Interviewer: The target is ribosome-binding factor A from an unclassified Spirochaetota bacterium: MDYRTQKLEELIKEKLSLLLVKGLKDPRLLDSFITILDVKLARDGRSAKVIISVIGSEKEKSDAIRGFESARGFIQMKIGKELRVKYIPHLYFQLDDETEDRVRLVHRLIELERGEE

The starting nanobody, numbered sequentially like the target, is: QVQLQESGGGLVQAGGSLRLSCTYSGQISSIDGFGWFRQAPGKERETVATIKLDNGKTQYADAVKGRFTISRDNAKDTVYLEMNSLKPEDTAVYYCASIRSRGLYDLLNNWGQGTQVTVSS

The two are predicted to dock like this:
């Protein structure tokens, strides 16, 4: 129950939101309506769950997740520089309106649209 | 803050057409786009179509693609949803909303009152 944990979550949320405005070039992120709703650090501080909200159909939602996952390394590097932390947490991206069934459906739709399985 | 007013709903036979209008007013400097959403009885509200203000890019739900067209008339401060080849499953209350993105916590913070569309067989 550390006040520093909450401050770090808010800093990651703020920096990621700013990066979304003018640091990410993936069309799946640029052409979509996306906001960062929340960041939840794991107890060990080595990973963080990033909750995103996306306006669009199932395709736009799945494309946004794929865009964030593709840019994960770049995002982590940029945020790490700005936060001056020894280790930036590994970021996991999830949709706001998830249930386990919905998350699984979105991932299956991504695979089907790409022709993968 | 943006204020929104929908109109154009009604009863129509399957195969028919309808055009919804959403007139907006107020400060749009923080608005990145508009969208049409719908909610059928017993179902969750779903995205129908969106349009971005900066480049005019549109998105559509699969269920309406090829039948519905979202557009914006800047001179009239109005967003339209042109609905063709209507089906009974399109029956819902349709809502217009302004969309804020990037650097904001709440994408959908201004909604209209909704307009009922009923498609009969």
């Amino acid at each position: 129950m550390d006040y520093r944990t909450q401050k770090l979550e808010e800093l990651i949320k703020e920096k990621l939101s700013l990066l979304l405005v003018k640091g990410l070039k993936d069309p799946r992120l640029l052409d979509s309506f996306i906001t960062i709703l929340d960041v939840k650090l794991a107890r060990d501080g080595r990973s963080a769950k990033v909750i995103i909200s996306v306006i669009g159909s199932e395709k736009e939602k799945s494309d946004a997740i794929r865009g964030f996952e593709s840019a994960r390394g770049f995002i982590q590097m940029k945020i790490g520089k700005e936060l001056r932390v020894k280790y930036i947490p590994h970021l996991y991206f999830q949709l706001d309106d998830e249930t386990e069934d919905r998350v699984r459906l979105v991932h299956r739709l991504i695979e089907l649209e790409r022709g993968e399985e | 803050q943006v204020q929104l007013q929908e109109s154009g709903g009604g009863l129509v036979q399957a195969g028919g057409s309808l055009r919804l209008s959403c007139t907006y007013s107020g400060q749009i400097s923080s608005i990145d786009g508009f969208g049409w959403f719908r909610q059928a009885p017993g179902k969750e509200r779903e995205t129908v179509a969106t349009i971005k203000l900066d480049n005019g890019k549109t998105q559509y739900a699969d269920a309406v693609k090829g039948r519905f067209t979202i557009s914006r008339d800047n001179a009239k401060d109005t967003v339209y949803l042109e609905m063709n080849s209507l089906k009974p499953e399109d029956t819902a209350v349709y809502y217009c909303a302004s969309i804020r993105s990037r650097g904001l916590y709440d994408l959908l913070n201004n909604w209209g009152q909704g307009t009922q569309v009923t498609v009969s067989s």

How does it sit?

Designer: Nothing here is assayed; all structures and binding effects are computed predictions. The binder's D32, T50, K52, I99 and L107 gather around target F33, while its F37, I99, L107 and L108 cover target I55. CDR2 meets target D31, and CDR3 reaches target L20 and L30.

Interviewer: Binder K57, in CDR2, forms a salt bridge with target D31; S101, in CDR3, has no stable partner. Would K57N+S101A hurt the grip?

Designer: Yes, predicted binding weakens, and no reliable pose emerges. Neutral asparagine cannot keep the salt bridge, which may contribute.

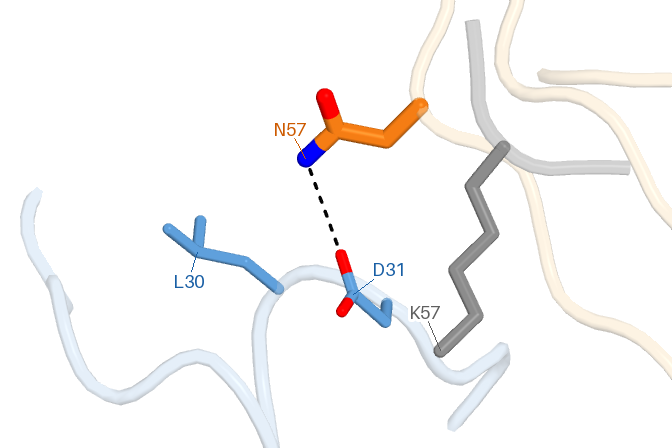
Binder edit K57N near target L30 and D31, with the old side chain gray, the new one orange and target residues blue. The close-ups each come from a single predicted structure, whose polar contacts are dashed; only those that persist from model to model count as bonds in the text.

Interviewer: Binder Q59 in CDR2 hydrogen-bonds to target D31's backbone. In CDR3, R102 bonds to target L29 and L30's backbone, L107 covers target F33 through T35, and L108 meets target I55. Predict the outcome of Q59H+R102L+L107V+L108M.

Designer: Complex formation is predicted to be disfavoured, with the placement uncertain. Leucine cannot donate arginine's hydrogen bonds and valine has less reach, but neither effect is isolated.

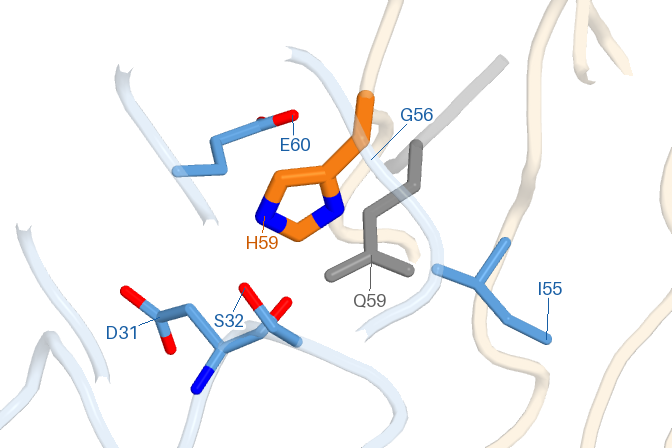
Binder edit Q59H near target D31, S32 and E60.

Interviewer: G33W+Q59N+R102L+L108I revisits three of those positions and adds CDR1's G33, which grazes target F33. Does affinity improve?

Designer: No, predicted affinity drops, again without a dependable pose. Tryptophan may crowd the space glycine leaves, and R102's hydrogen-bonding side chain is missing again.

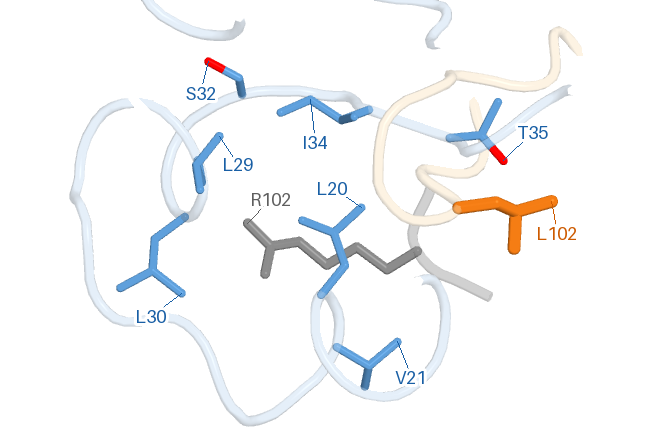
Binder edit R102L, laid onto the earlier pose, near target L20, L29 and L30.

Interviewer: Binder G33 skims target F33, while CDR3's L104 and Y105 skim target T35. Does G33N+L104E+Y105V strengthen or weaken the complex?

Designer: It weakens it in the model, leaving no trustworthy pose. Glutamate may suit the nearby hydrophobic target residues poorly.

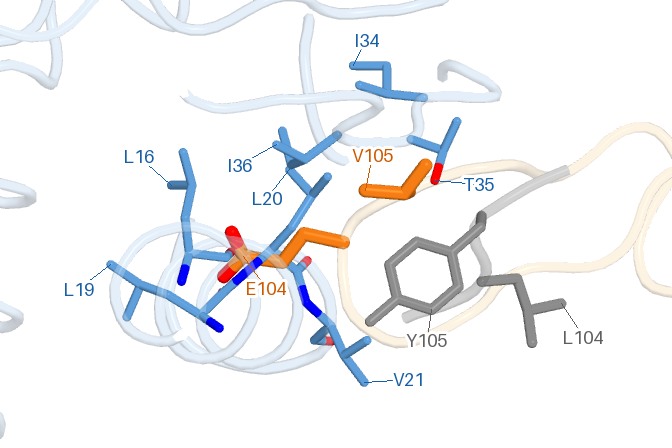
Binder edits L104E+Y105V, laid onto the earlier pose, near target L20, V21 and T35.

Interviewer: CDR1's D32 rests against target F33, and binder L104 brushes target T35. Would D32Y+L104V hurt binding?

Designer: Yes, weaker binding is expected. Tyrosine might be too bulky beside target F33, though without a credible pose that is speculation.

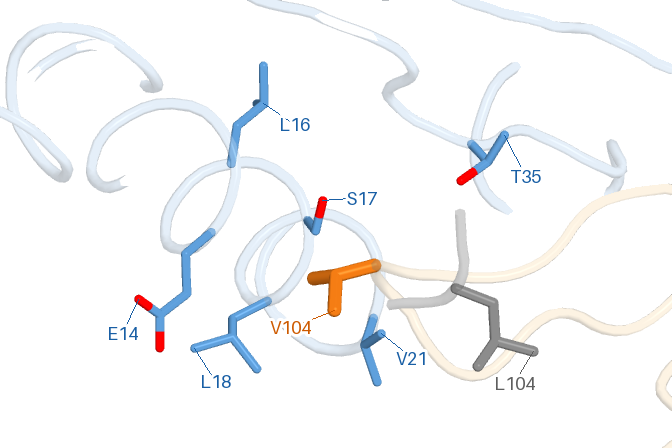
Binder edit L104V, laid onto the earlier pose, near target S17, V21 and T35.

Interviewer: CDR3's G103 lightly meets target S17 and V21, as Y105 does target T35. What is the forecast for G103Y+Y105H?

Designer: Complex formation is predicted to be about unchanged, so the start remains the baseline. The binder shifts, and neither new ring finds a lasting partner, suggesting the original light contacts matter little.

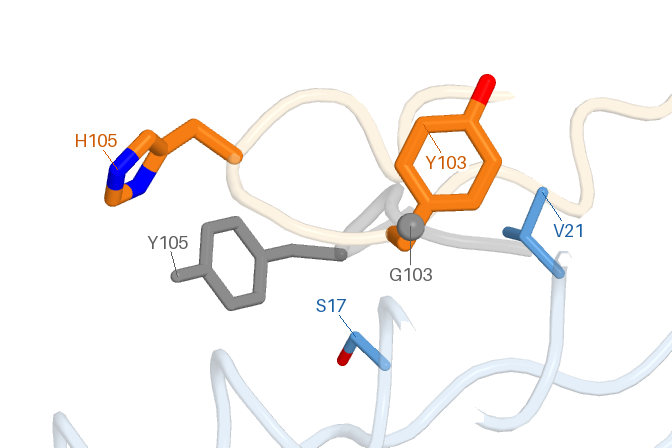
Binder edits G103Y+Y105H near target S17 and V21, with the old binder laid onto the new pose.

Interviewer: Binder Y105 grazes target T35, and L108 lies against target I55. Does Y105D+L108I improve affinity?

Designer: Yes, predicted affinity improves, making this the baseline. Binder I108 keeps the hydrophobic contact with target I55, while D105 brushes target T35 and L37. Such similar contacts don't explain the gain.

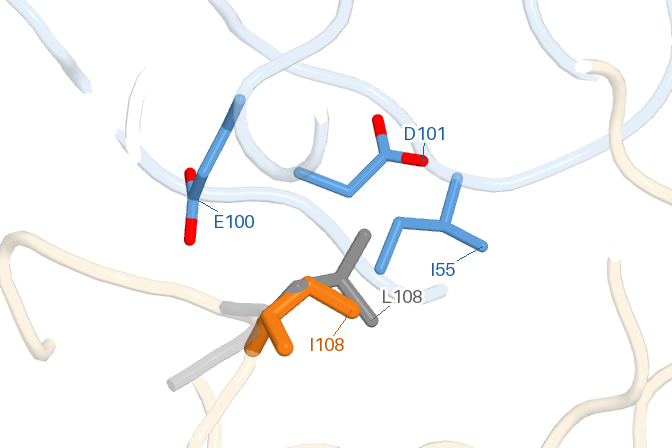
Binder edit L108I near target I55, E100 and D101, with the old binder laid onto the new pose.

Interviewer: In this baseline, binder D32 leans on target F33, CDR2's I51 skims it, and L104's backbone hydrogen-bonds to target T35. Does D32N+I51M+L104Y strengthen or weaken the complex?

Designer: It is predicted to strengthen it, and all three edits carry forward. The pose moves, with binder N32 and M51 only brushing target F33. Binder Y104 reaches lightly across target K13, E14, S17 and T35 through L37. Its broad ring may help, though the credit is shared.

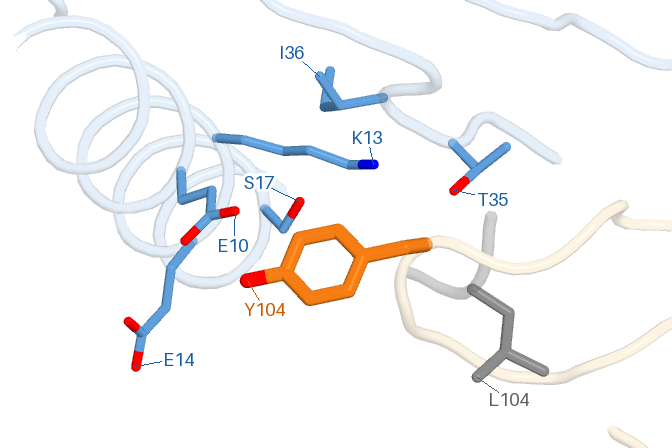
Binder edit L104Y near target K13, E14, S17 and T35.

Interviewer: CDR2's N55 grazes target L30 and D31, and Q59 bonds to target D31 and S32. CDR3's R102 and D106 currently lack stable partners. Would N55I+Q59A+R102Q+D106N hurt the grip?

Designer: No, the modelled grip improves, giving a new baseline. In a shifted pose, binder I55 rests on target D31, K57 gains a salt bridge to it, and A59 lies against target E60. Binder Q102 and N106 make only glancing contacts. Binder Q59's hydrogen bonds seem dispensable here, perhaps offset by the other CDR2 contacts.

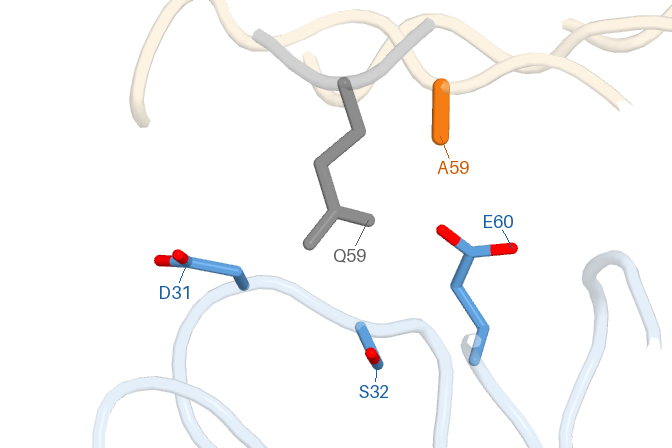
Binder edit Q59A near target D31, S32 and E60.

Interviewer: Binder I55 meets target D31, Q102 skims target L20, V21, S32 and I34, and D105 now pairs with target K13's charge. Predict the outcome of I55A+Q102L+D105H.

Designer: The model leaves complex formation roughly unaffected, and the baseline stays. Binder A55 and L102 find no firm partner, and the salt bridge goes. As the pose moves, however, binder H105 settles on target T35 and Y104 on target S17 and V21, possibly compensating.

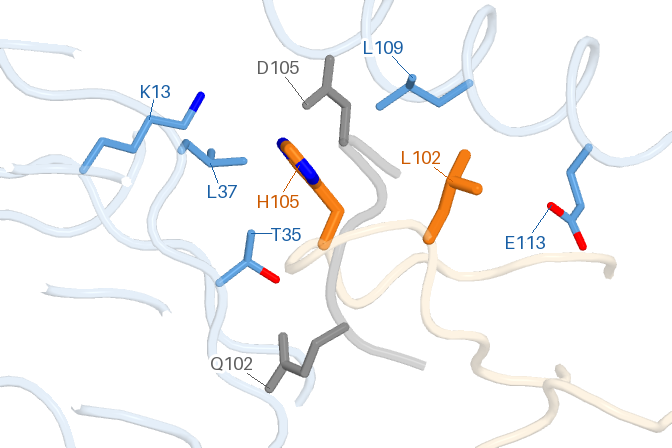
Binder edits D105H+Q102L near target K13, T35 and L37, with the old binder laid onto the new pose.

Interviewer: Binder Q102 has those same faint contacts, while L107 covers target F33, I34, T35 and I55. Does Q102R+L107F raise affinity?

Designer: Yes, predicted affinity rises greatly, and this becomes the baseline. The binder repositions, bringing its R102 and F107 against target H107 on a helix. Binder R102 forms salt bridges with target E111 and E116, binder R100 also pairs with E111, and binder Q1 meets target E117. Charge complementarity probably helps. The starting binder also has R102, so its value seems to depend on the surrounding edits and pose.

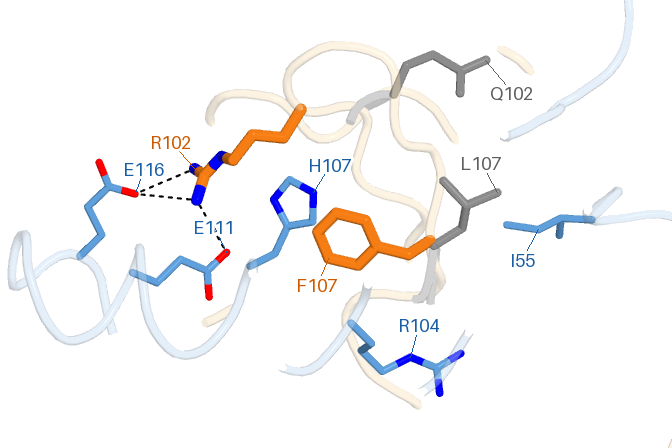
Binder edits L107F+Q102R near target H107, E111 and E116, with the old binder laid onto the new pose.

Interviewer: Binder M51 brushes target F33, CDR3's I99 sits against target F33 and I55, and I108 skims target I55 and R104. Does M51L+I99V+I108D strengthen or weaken the complex?

Designer: It weakens it sharply in the prediction, with no convincing pose. Valine may underfill the hydrophobic contact, and aspartate may be costly beside target I55.

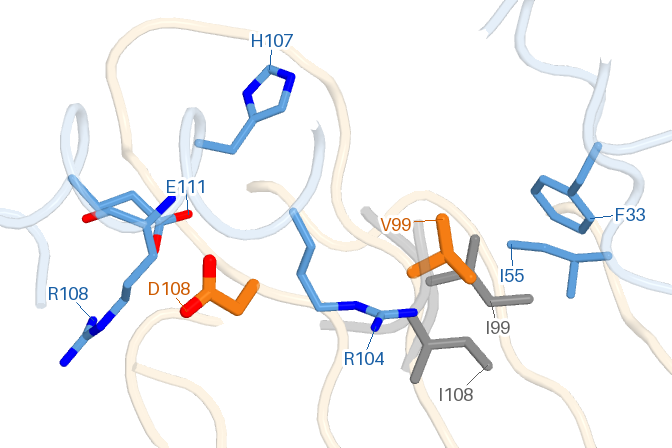
Binder edits I99V+I108D, laid onto the earlier pose, near target F33, I55 and R104.

Interviewer: Binder S101 has no regular partner, while Y104 lies across target S17, L18 and V21 on a helix. Would S101Y+Y104L hurt binding?

Designer: Yes, the expected loss is large. Binder L104 keeps target S17 and L18 but loses V21, which binder Y101 merely grazes. The pose shifts, separating binder R100 from target E111 and binder R102 from target H107. Either less coverage at 104 or more bulk at 101 could unsettle the loop.

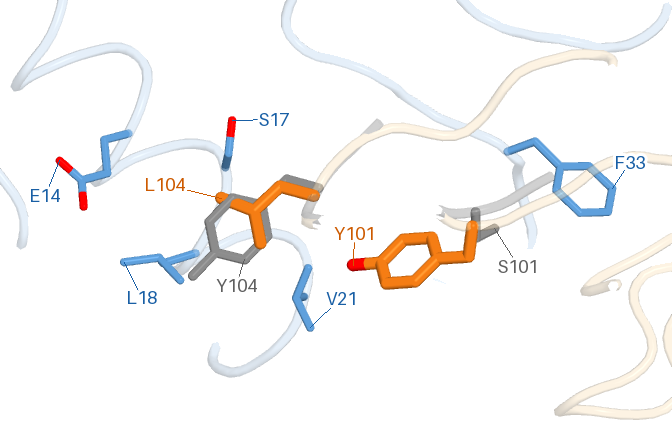
Binder edits Y104L+S101Y near target S17, L18 and V21.

Interviewer: Binder K57 rests on target D31. Binder D105 meets target T35, V103 and H107, hydrogen-bonding to the histidine. What do you predict for K57E+D105S?

Designer: Complex formation should be strongly disfavoured. Binder E57 puts negative charge beside target D31, S105 holds no lasting contact, and the shifted binder loses R100's salt bridge. Repulsion and the missing hydrogen bond are both plausible causes.

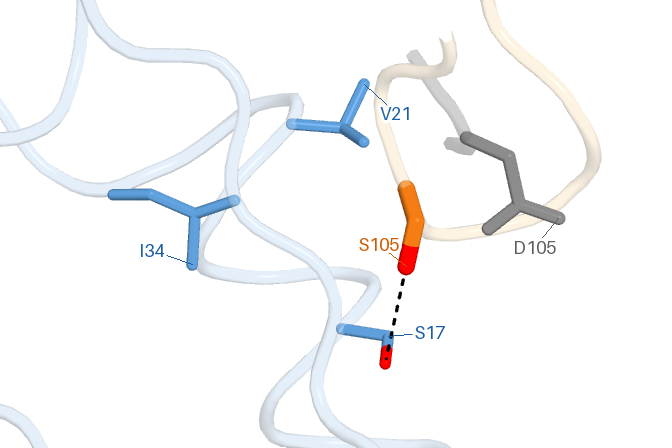
Binder edit D105S near target S17, V21 and I34, with the old binder laid onto the new pose.

Interviewer: In CDR3, I99 meets target F33 and I55, R102 pairs with target E111 and E116, Y104 covers target S17, L18 and V21, and N109 grazes target E111. Does I99L+R102T+Y104W+N109H improve affinity?

Designer: No, computed affinity falls steeply, and the pose is unresolved. Threonine cannot replace arginine's charge, and tryptophan may be oversized, but the edits can't be separated.

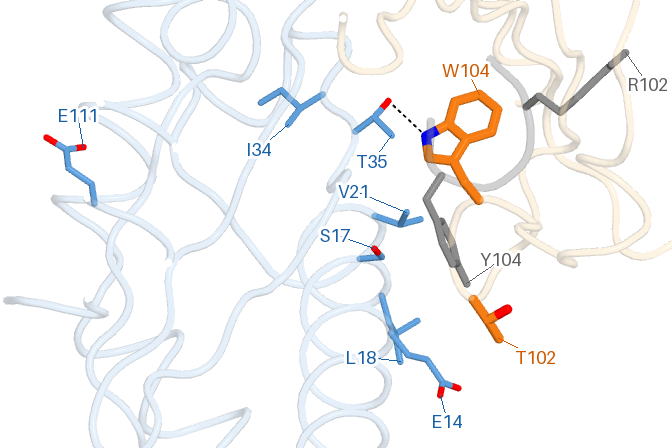
Binder edits Y104W+R102T near target S17, L18, V21 and E111.

Interviewer: Binder I55 leans on target D31, with R102 and Y104 placed as before. Does I55K+R102G+Y104F strengthen or weaken the complex?

Designer: It is predicted to weaken it greatly. Binder F104 preserves tyrosine's packing, but K55 finds no stable partner and G102 only brushes target H107. The lost arginine salt bridges are the likeliest cause.

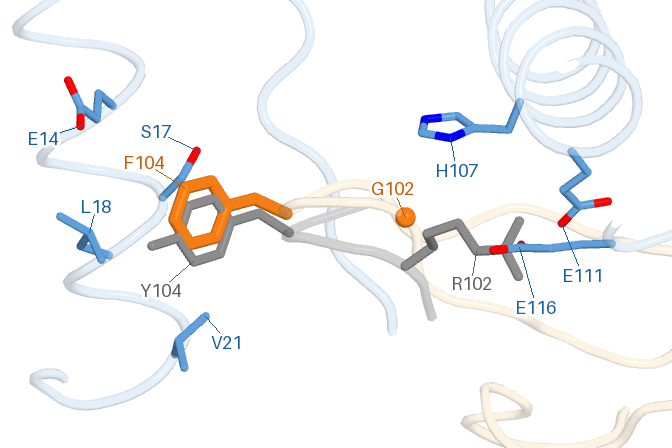
Binder edits Y104F+R102G near target S17, V21, H107, E111 and E116.

Interviewer: Binder N32 skims target F33 and N109 skims target E111. Binder R102 and F107 press on target H107, with R102 also pairing with the glutamates. Would N32L+R102S+F107V+N109D hurt the grip?

Designer: Yes, the modelled grip weakens. Binder L32 still grazes target F33, V107 only brushes target I55, and S102 and D109 lack firm partners. Binder R100 and D105 also lose their hold on target E111 and H107. Smaller side chains and less positive charge probably suit this region poorly.

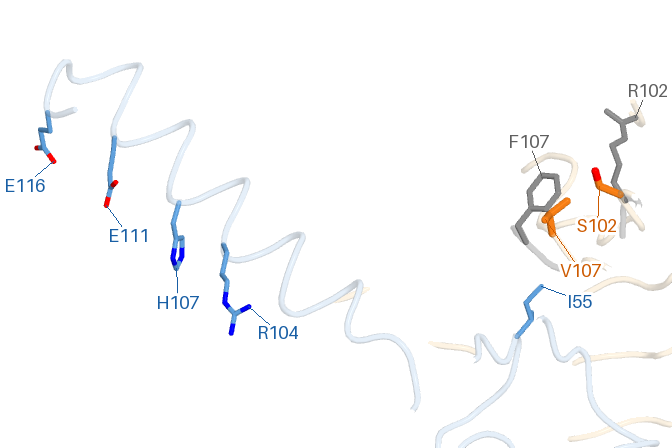
Binder edits R102S+F107V near target H107, E111 and E116, with the side chains shown in close-up.

Interviewer: Which design comes out best overall?

Designer: The baseline established by Q102R+L107F, with a confident interface and far better predicted binding than the start. It carries D32N+I51M+N55I+Q59A+L104Y+Y105D+D106N+L107F+L108I, with R102 restored: QVQLQESGGGLVQAGGSLRLSCTYSGQISSINGFGWFRQAPGKERETVATMKLDIGKTAYADAVKGRFTISRDNAKDTVYLEMNSLKPEDTAVYYCASIRSRGYDNFINNWGQGTQVTVSS

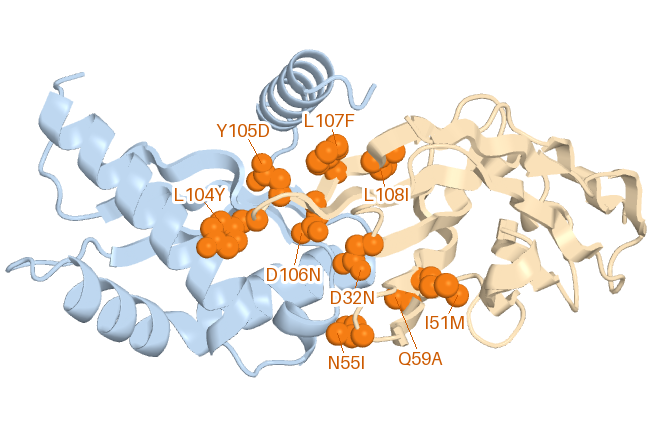
The final complex, with the target pale blue, the binder pale orange and side chains differing from the start as orange spheres.

Interviewer: What does this target want from a binder?

Designer: The predictions favour a CDR3 that combines charge pairing with packing. Binder R100 and R102 supply positive charge for target E111, with R102 also reaching E116. Aromatic binder Y104 covers target S17, L18 and V21, while binder F107's ring and hydrogen-bonding D105 engage target H107. Binder I99 provides hydrophobic bulk against target F33 and I55, and polar N106 bonds to target I34's backbone. In CDR2, I55 and K57 rest on target D31, and a small A59 suffices beside target E60.

Because the edits come in groups, individual preferences remain inferences. In this pose, the predictions argue against removing the binder's arginine at 102, shrinking its side chains at 99, 104, 105 or 107, or placing negative charge at its positions 57 or 108.